Client: What surface does this nanobody cover on its target, a mobile element protein from Vibrio?

Target sequence: MSDKELEVRPYDPLYKQNLKRKNLKLVTEAGYIPTCLAEFHYRIRKENHIIDFYPSTETWIIVSNDHTKPRFGMLSMIRFLDKI

Starting binder: EVQLVESGGGLVQPGGSLTLSCAASGFTISTEIMAWYRQAPGKKRELVAGIFPRGGTFYMDSVKGRFTISRDNAKNSVYLQMNSLRAEDTAVYYCATISGGSGYGDDGYNEDDLWGQGTLVTVSS

Backbone model:
Amino acid sequence: MSDKELEVRPYDPLYKQNLKRKNLKLVTEAGYIPTCLAEFHYRIRKENHIIDFYPSTETWIIVSNDHTKPRFGMLSMIRFLDKI
Amino acid sequence: EVQLVESGGGLVQPGGSLTLSCAASGFTISTEIMAWYRQAPGKKRELVAGIFPRGGTFYMDSVKGRFTISRDNAKNSVYLQMNSLRAEDTAVYYCATISGGSGYGDDGYNEDDLWGQGTLVTVSS
Repeated sequence: MSDKELEVRPYDPLYKQNLKRKNLKLVTEAGYIPTCLAEFHYRIRKENHIIDFYPSTETWIIVSNDHTKPRFGMLSMIRFLDKI
Repeated sequence: EVQLVESGGGLVQPGGSLTLSCAASGFTISTEIMAWYRQAPGKKRELVAGIFPRGGTFYMDSVKGRFTISRDNAKNSVYLQMNSLRAEDTAVYYCATISGGSGYGDDGYNEDDLWGQGTLVTVSS
């Protein structure tokens, strides 16, 4: 499937855990306390919004009113939260 | 009119210290994620440090313990205290807002990051 020169990222069994820890710390430093729904699935409630996010892939969704397409970036999620 | 103006760059010996300042005008930084970036010749721009509206901070690994970002919302300003400077810290340093990129998807709206002109820091023996 992949050529060595075309490999994007070598397999790292700790990659998901390391990114999760980094991103949960980032969210906490931003002043938010997420609820753990599952090992890689977290929720923040603010105002009339419910935000689900997945720190190991840096994806997040606004789930409170309508389905929206997945969004990317923990800093973009935090900026959204700061503005509402 | 909206702008960010950096100051405080200069020539310093290894092990020395500098304080960079960033003054914002035309908007209020109090609700913004503010950051310092740097770009050395021939390298891509990299995030050095950031500070959230509520005061939490984050740093790239190579500057942790040596650099401190701070904000003074009353002066509408952001600072970067740089201690124990090394040759690899030589770069143009930029103050910027962090807009959050493509993840804010209302009608495709993303506010572009606002950048200053940069201030040169040279660490040389």

Consultant: A mostly helical face, where the target's hydrophobic L26, A30, L75 and I78 lie alongside charged E29, R79, D82 and K83 and a loop carrying G31 and Y32. Nothing is measured in a lab: both structures and outcomes are computed. Numbering is sequential along each chain, with no antibody scheme. Each step edits the baseline, the best binder so far.

Client: Is predicted binding better after P53E+R54H+G56T, or not?

Consultant: Not. It's worse. In the baseline's CDR2, P53 rests against target D82 and G56 grazes target E29, while R54 hydrogen-bonds to the target's G31 backbone and leans on its Y32. The variant cannot be placed reliably, and no one edit can be blamed.

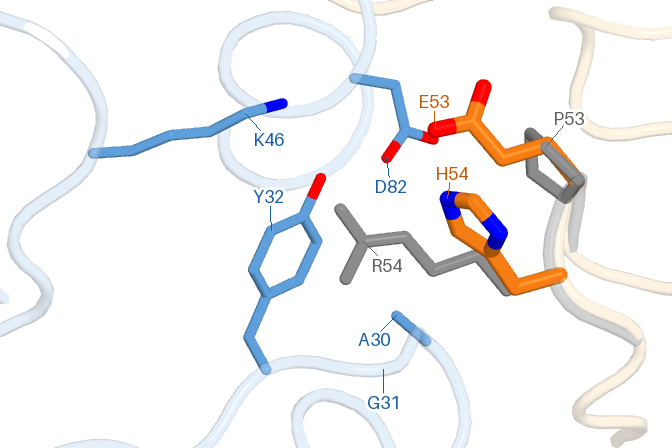
R54H and P53E laid onto the baseline pose near target G31, Y32, K46 and D82, with old side chains gray, new ones orange and target residues blue. Here and below, any dashes link polar atoms that lie close in one sampled model; the description keeps to bonds found in a majority of the models.

Client: Does R54M+G100S weaken or strengthen the modelled grip?

Consultant: Weakens it. Methionine cannot donate arginine's hydrogen bond to target G31. In CDR3, G100 bonds through its backbone to target S76, and serine may restrict that backbone. Either could matter, but the new pose is uncertain.

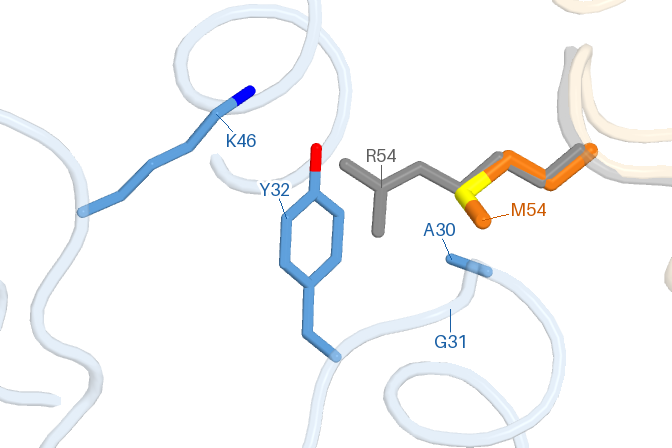
R54M beside target A30, G31, Y32 and K46.

Client: Assume G56D is introduced. Is binding predicted to drop?

Consultant: Yes, predicted to drop. This CDR2 glycine only brushes target E29. Aspartate might repel that glutamate or strain the turn, though there is no dependable pose to confirm either.

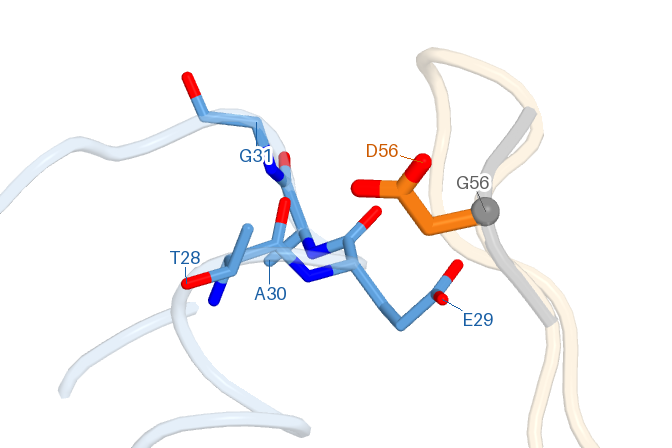
G56D laid onto the baseline pose near target T28, E29, A30 and G31.

Client: Is binding expected to be better after P53V, or not?

Consultant: Far better, yes, and this becomes the baseline. Valine sits against target D82 as proline does, while I98 in CDR3 gains a backbone hydrogen bond to target R79. Removing proline's rigid ring may let the binder settle differently; the local contact alone doesn't explain so large a gain.

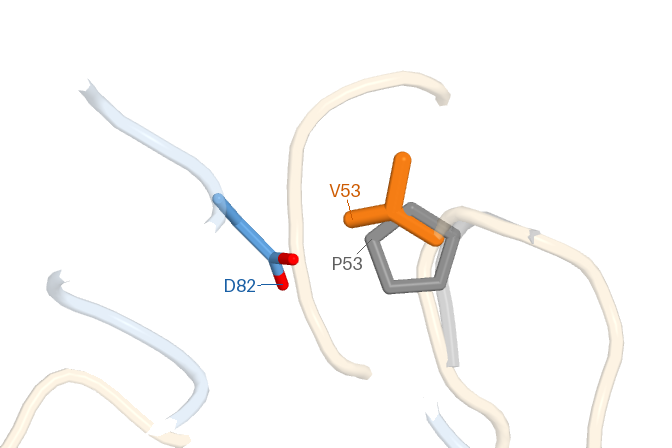
P53V beside target D82.

Client: Could you advise whether F52W+G100A weakens or strengthens the predicted hold?

Consultant: Weakens it greatly. F52 in CDR2 nestles among target L26, E29, A30, L75 and I78, whereas binder G100 now just skims target R79. Tryptophan may be too large for that hollow, but the variant has no trustworthy pose, and the alanine could contribute.

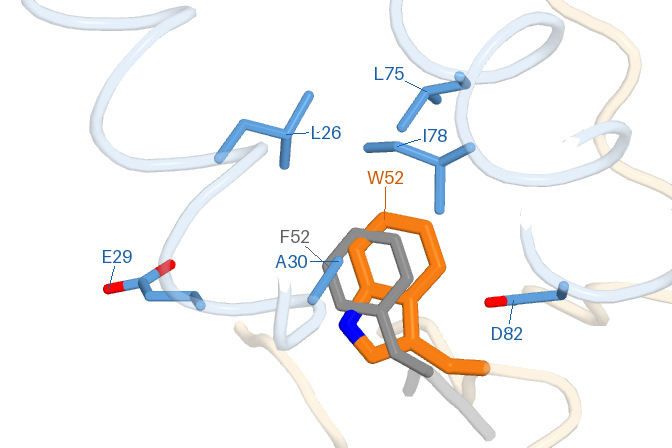
F52W among target L26, E29, A30, L75 and I78.

Client: Suppose I33Y goes in. Is binding predicted to fall?

Consultant: Yes, steeply. I33 in CDR1 lies against target R79, whose long aliphatic stem suits a compact hydrophobic neighbour. With tyrosine, no clear binding arrangement emerges, perhaps because the ring lacks room.

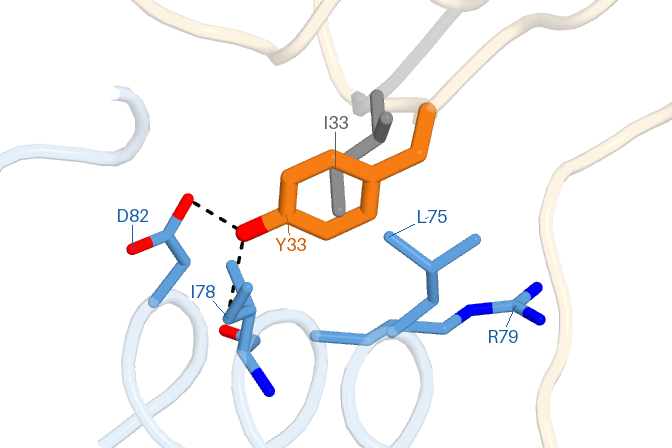
I33Y near target L75, I78, R79 and D82.

Client: Does computed binding improve with E32D+R54G+D113S, or not?

Consultant: No, it's far worse. In CDR1, D32 keeps the salt bridge to target K83, and CDR3 position 113 has no lasting contact either way. Glycine at 54 gives up target G31 and Y32, and the pose shifts, bringing binder D106 near the like-charged target E58. Losing the arginine is a plausible cause, though it isn't isolated.

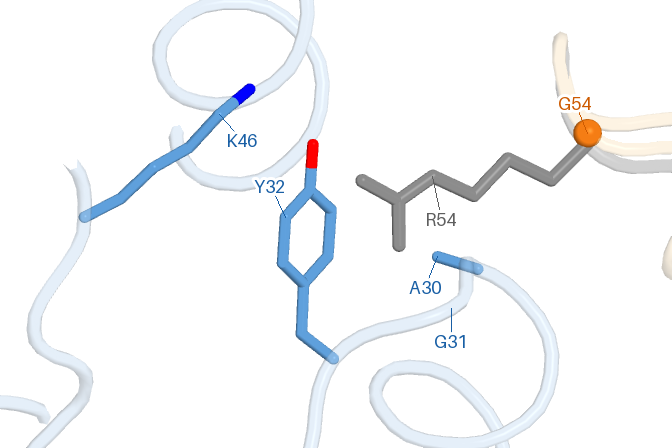
R54G beside target A30, G31, Y32 and K46.

Client: Does S99W+G100N loosen or tighten the predicted grip?

Consultant: Tightens it, so both edits join the baseline. Binder S99's backbone bond to target R79 gives way to tryptophan lying against that arginine, a generally favorable pairing, while N100 hardly reaches target S76. The binder shifts: its I98 loses the bond to R79, but its Y104 meets target K22 and L26, and its G105 backbone bonds to target E58. The credit belongs to the pair.

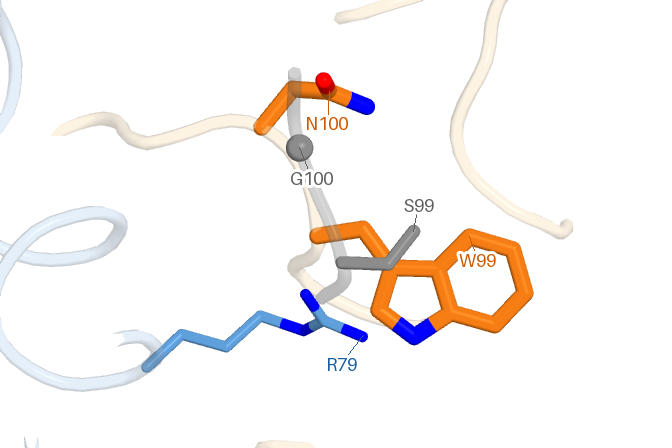
S99W and G100N with target R79.

Client: Assume G103V is added. Is binding expected to drop?

Consultant: Yes, it's expected to drop. Glycine at this CDR3 position only grazes target N23, E58 and L75, while valine presses on target L26 and L75. Binder N100, G101 and S102 also gain hydrogen bonds to target S76, L75 and E58, respectively. These contacts don't explain the loss.

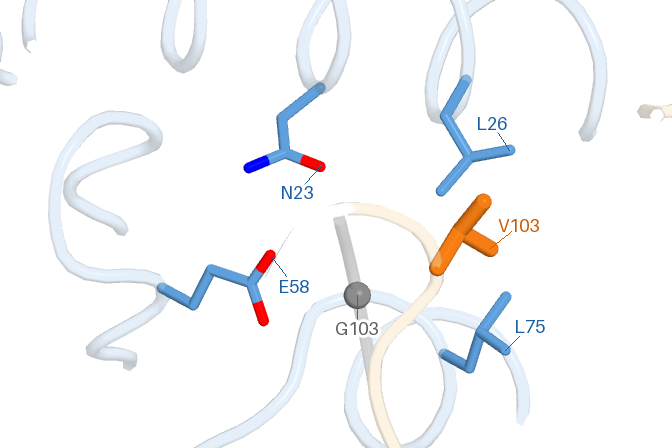
G103V near target N23, L26, E58 and L75.

Client: Is modelled binding better after F52L+S102D+G103L, or not?

Consultant: It's much worse. Leucine at 52 keeps target L26, E29 and A30 but misses L75 and I78, suggesting that phenylalanine's ring is needed to span both helices. Binder D102 and L103 make only glancing contact, like the residues they replace. The pose moves, and despite new hydrogen bonds to target R79 and M74, the binder loses Y104's packing and G105's bond to target E58.

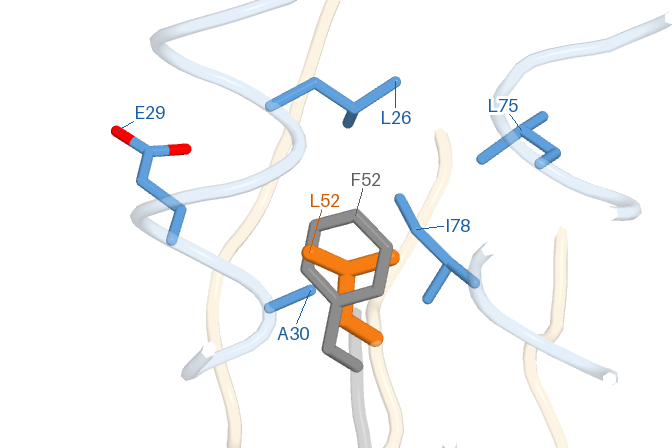
F52L among target L26, E29, A30, L75 and I78.

Client: Would I33P+G101R+Y104R weaken or strengthen the computed grip?

Consultant: Weaken it severely. In the baseline, I33 rests on target I78 and R79, G101 skims target G73, L75 and S76, and Y104 covers target K22 and L26. Proline could distort CDR1, and the arginines add bulk and positive charge near an already basic surface. Without a reliable pose, that remains inference.

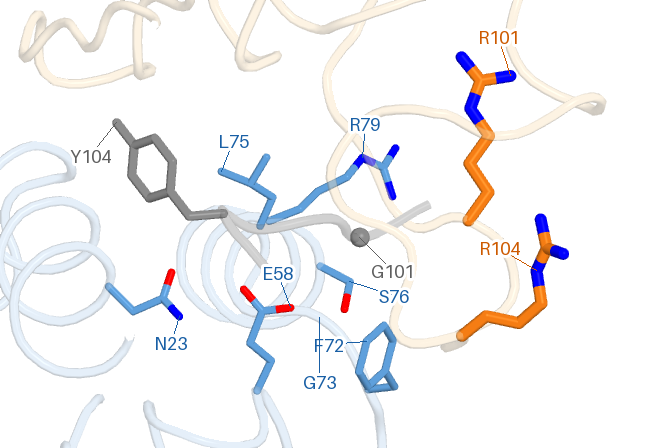
Y104R and G101R laid onto the baseline pose near target N23, E58, L75, S76 and R79.

Client: With R54I+G103A+Y104M, is binding predicted to decline?

Consultant: Yes, predicted to decline. Isoleucine at 54 touches target A30 and G31, but lacks arginine's hydrogen bond and its contact with target Y32. Methionine at 104 loses tyrosine's packing against target K22 and L26 and the backbone bond to target E58, while binder A103 scarcely engages. In the shifted pose, new backbone bonds from binder I98 and W99 to target R79 apparently don't compensate.

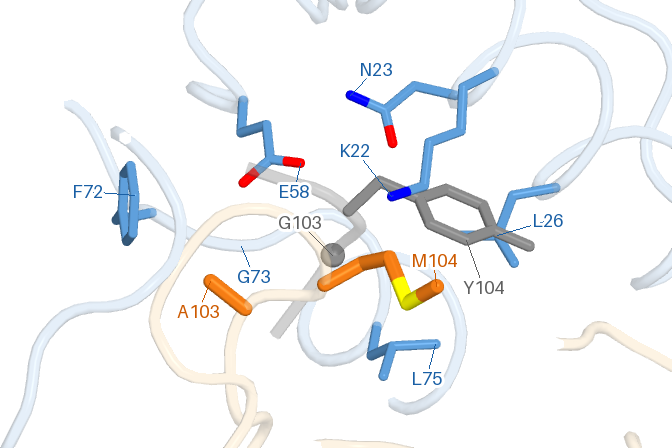
Y104M and G103A near target K22, L26, E58 and F72.

Client: Is predicted binding better with F58M+W99R+D106I, or not?

Consultant: No, worse. In CDR2, methionine at 58 retains target L26 but lets go of L75. Binder R99 lies against target R79 and bonds to it through the backbone, yet puts two positive charges together. Binder I106 reaches target L26, but the pose changes, pulling binder I33 off target I78 and R79, and binder F52 off L75. Repulsion and lost packing may both count.

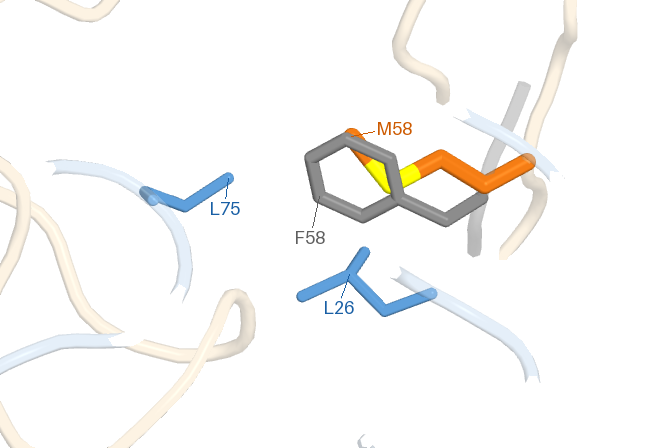
F58M beside target L26 and L75.

Client: Does W99S+G103V weaken or strengthen the expected hold?

Consultant: Neither, it's essentially unchanged, so the baseline stays. Valine again meets target L26 and L75, with binder G101 and S102 bonding to target L75 and E58. Serine at 99 only brushes target R79, binder I33 loses its packing, and binder F58 leaves L75. The gains and losses may cancel.

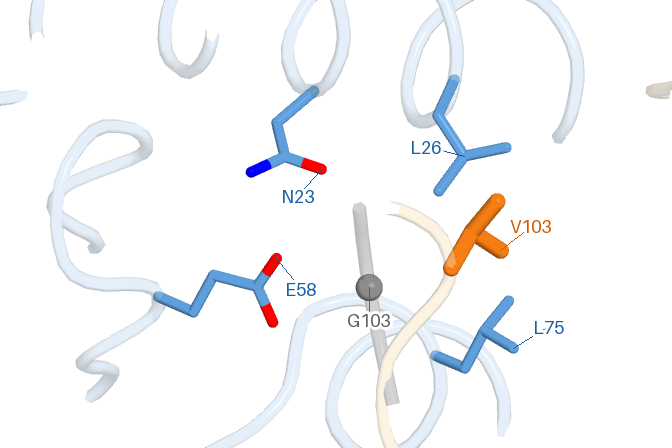
G103V with target N23, L26, E58 and L75.

Client: Assume F52I+G105M is introduced. Is binding predicted to drop?

Consultant: Yes, sharply. Isoleucine may not reproduce phenylalanine's reach from target L26 across to I78, and a side chain at CDR3 position 105 could disturb glycine's backbone bond to target E58. The variant's placement is too uncertain to tell.

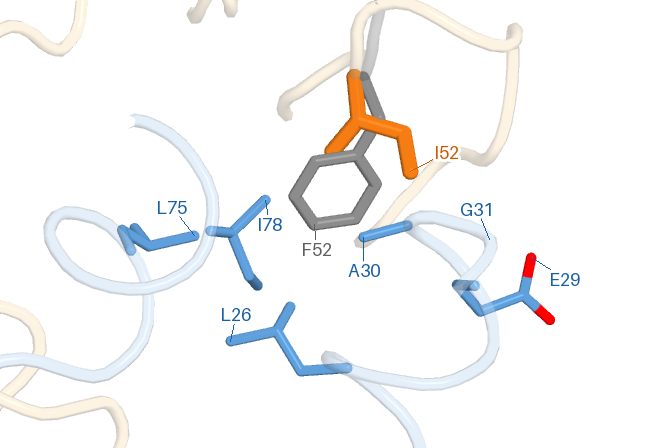
F52I laid onto the baseline pose among target L26, E29, A30, L75 and I78.

Client: Is computed binding better after S102W+Y104Q+G105K, or not?

Consultant: It's worse. Tryptophan at 102, for all its size, only grazes target S76. Glutamine at 104 leaves target K22 and L26, and both it and lysine at 105 lose the backbone bonds to target E58. The pose shifts and binder W99 gains a backbone bond to target R79, seemingly a poor trade.

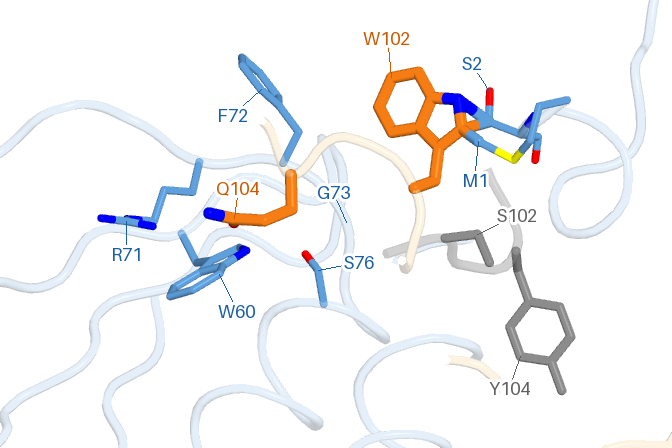
S102W and Y104Q near target W60, R71, F72, G73 and S76.

Client: Could you advise whether N100G+G103V+D113N weakens or strengthens the predicted grip?

Consultant: Strengthens it, and all three edits are kept. Valine settles on target L26 and L75, binder G101 pairs backbone to backbone with target M74 and L75, and binder S102 bonds to target E58. The binder's G100 touches only lightly, and its N113 has no stable contact. Since G103V alone is unfavorable, its companions matter. Glycine at 100 may give the loop freedom to seat the valine, though removing the charge at 113 could also help.

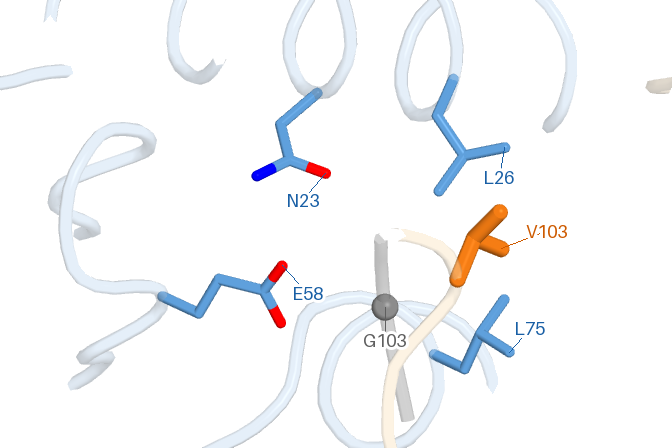
G103V beside target N23, L26, E58 and L75.

Client: Which design comes out best overall?

Consultant: That one, which differs from the start by P53V+S99W+G103V+D113N. It is predicted to bind far better than the start, with a confidently modelled interface.

Final binder: EVQLVESGGGLVQPGGSLTLSCAASGFTISTEIMAWYRQAPGKKRELVAGIFVRGGTFYMDSVKGRFTISRDNAKNSVYLQMNSLRAEDTAVYYCATIWGGSVYGDDGYNEDNLWGQGTLVTVSS

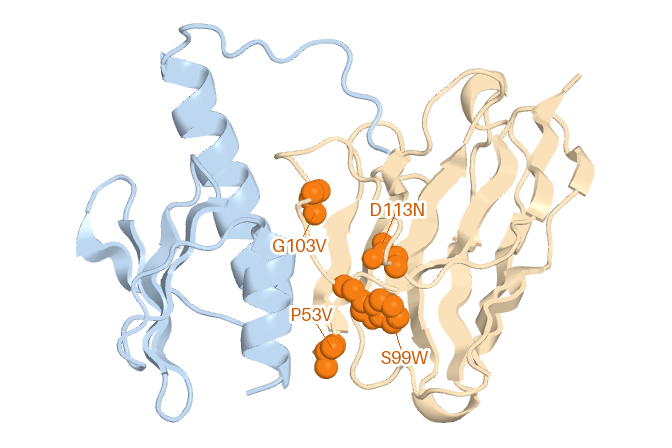
The whole final complex, with the target pale blue, the binder pale orange and side chains that differ from the start as orange spheres.

Client: So what does this target want from a binder?

Consultant: The predictions favor well-fitted hydrophobic side chains over target L26 and L75: phenylalanine at binder position 52, supported by F58, I98 and V103, the last paying off only alongside G100 and N113. Along the target's R79, D82 and K83, they favor compact I33, aromatic W99, valine rather than proline at 53, and acidic E32 for salt bridges.

At the edges, they favor binder R54 against target G31 and Y32, despite the nearby target K46, and binder Y104, which ends up on target L19 and K22. Small CDR3 residues supply hydrogen bonds: G101 to the target's backbone from M74 to S76, and S102 and G105 to target E58.

They disfavor tyrosine at binder position 33 and aspartate at 56. Every variant replacing binder F52, R54, Y104 or G105, or putting arginine at 99, also fares worse, although those edits always come with others. Extra contacts alone don't ensure better predicted binding, so judge each side chain together with the loop that carries it.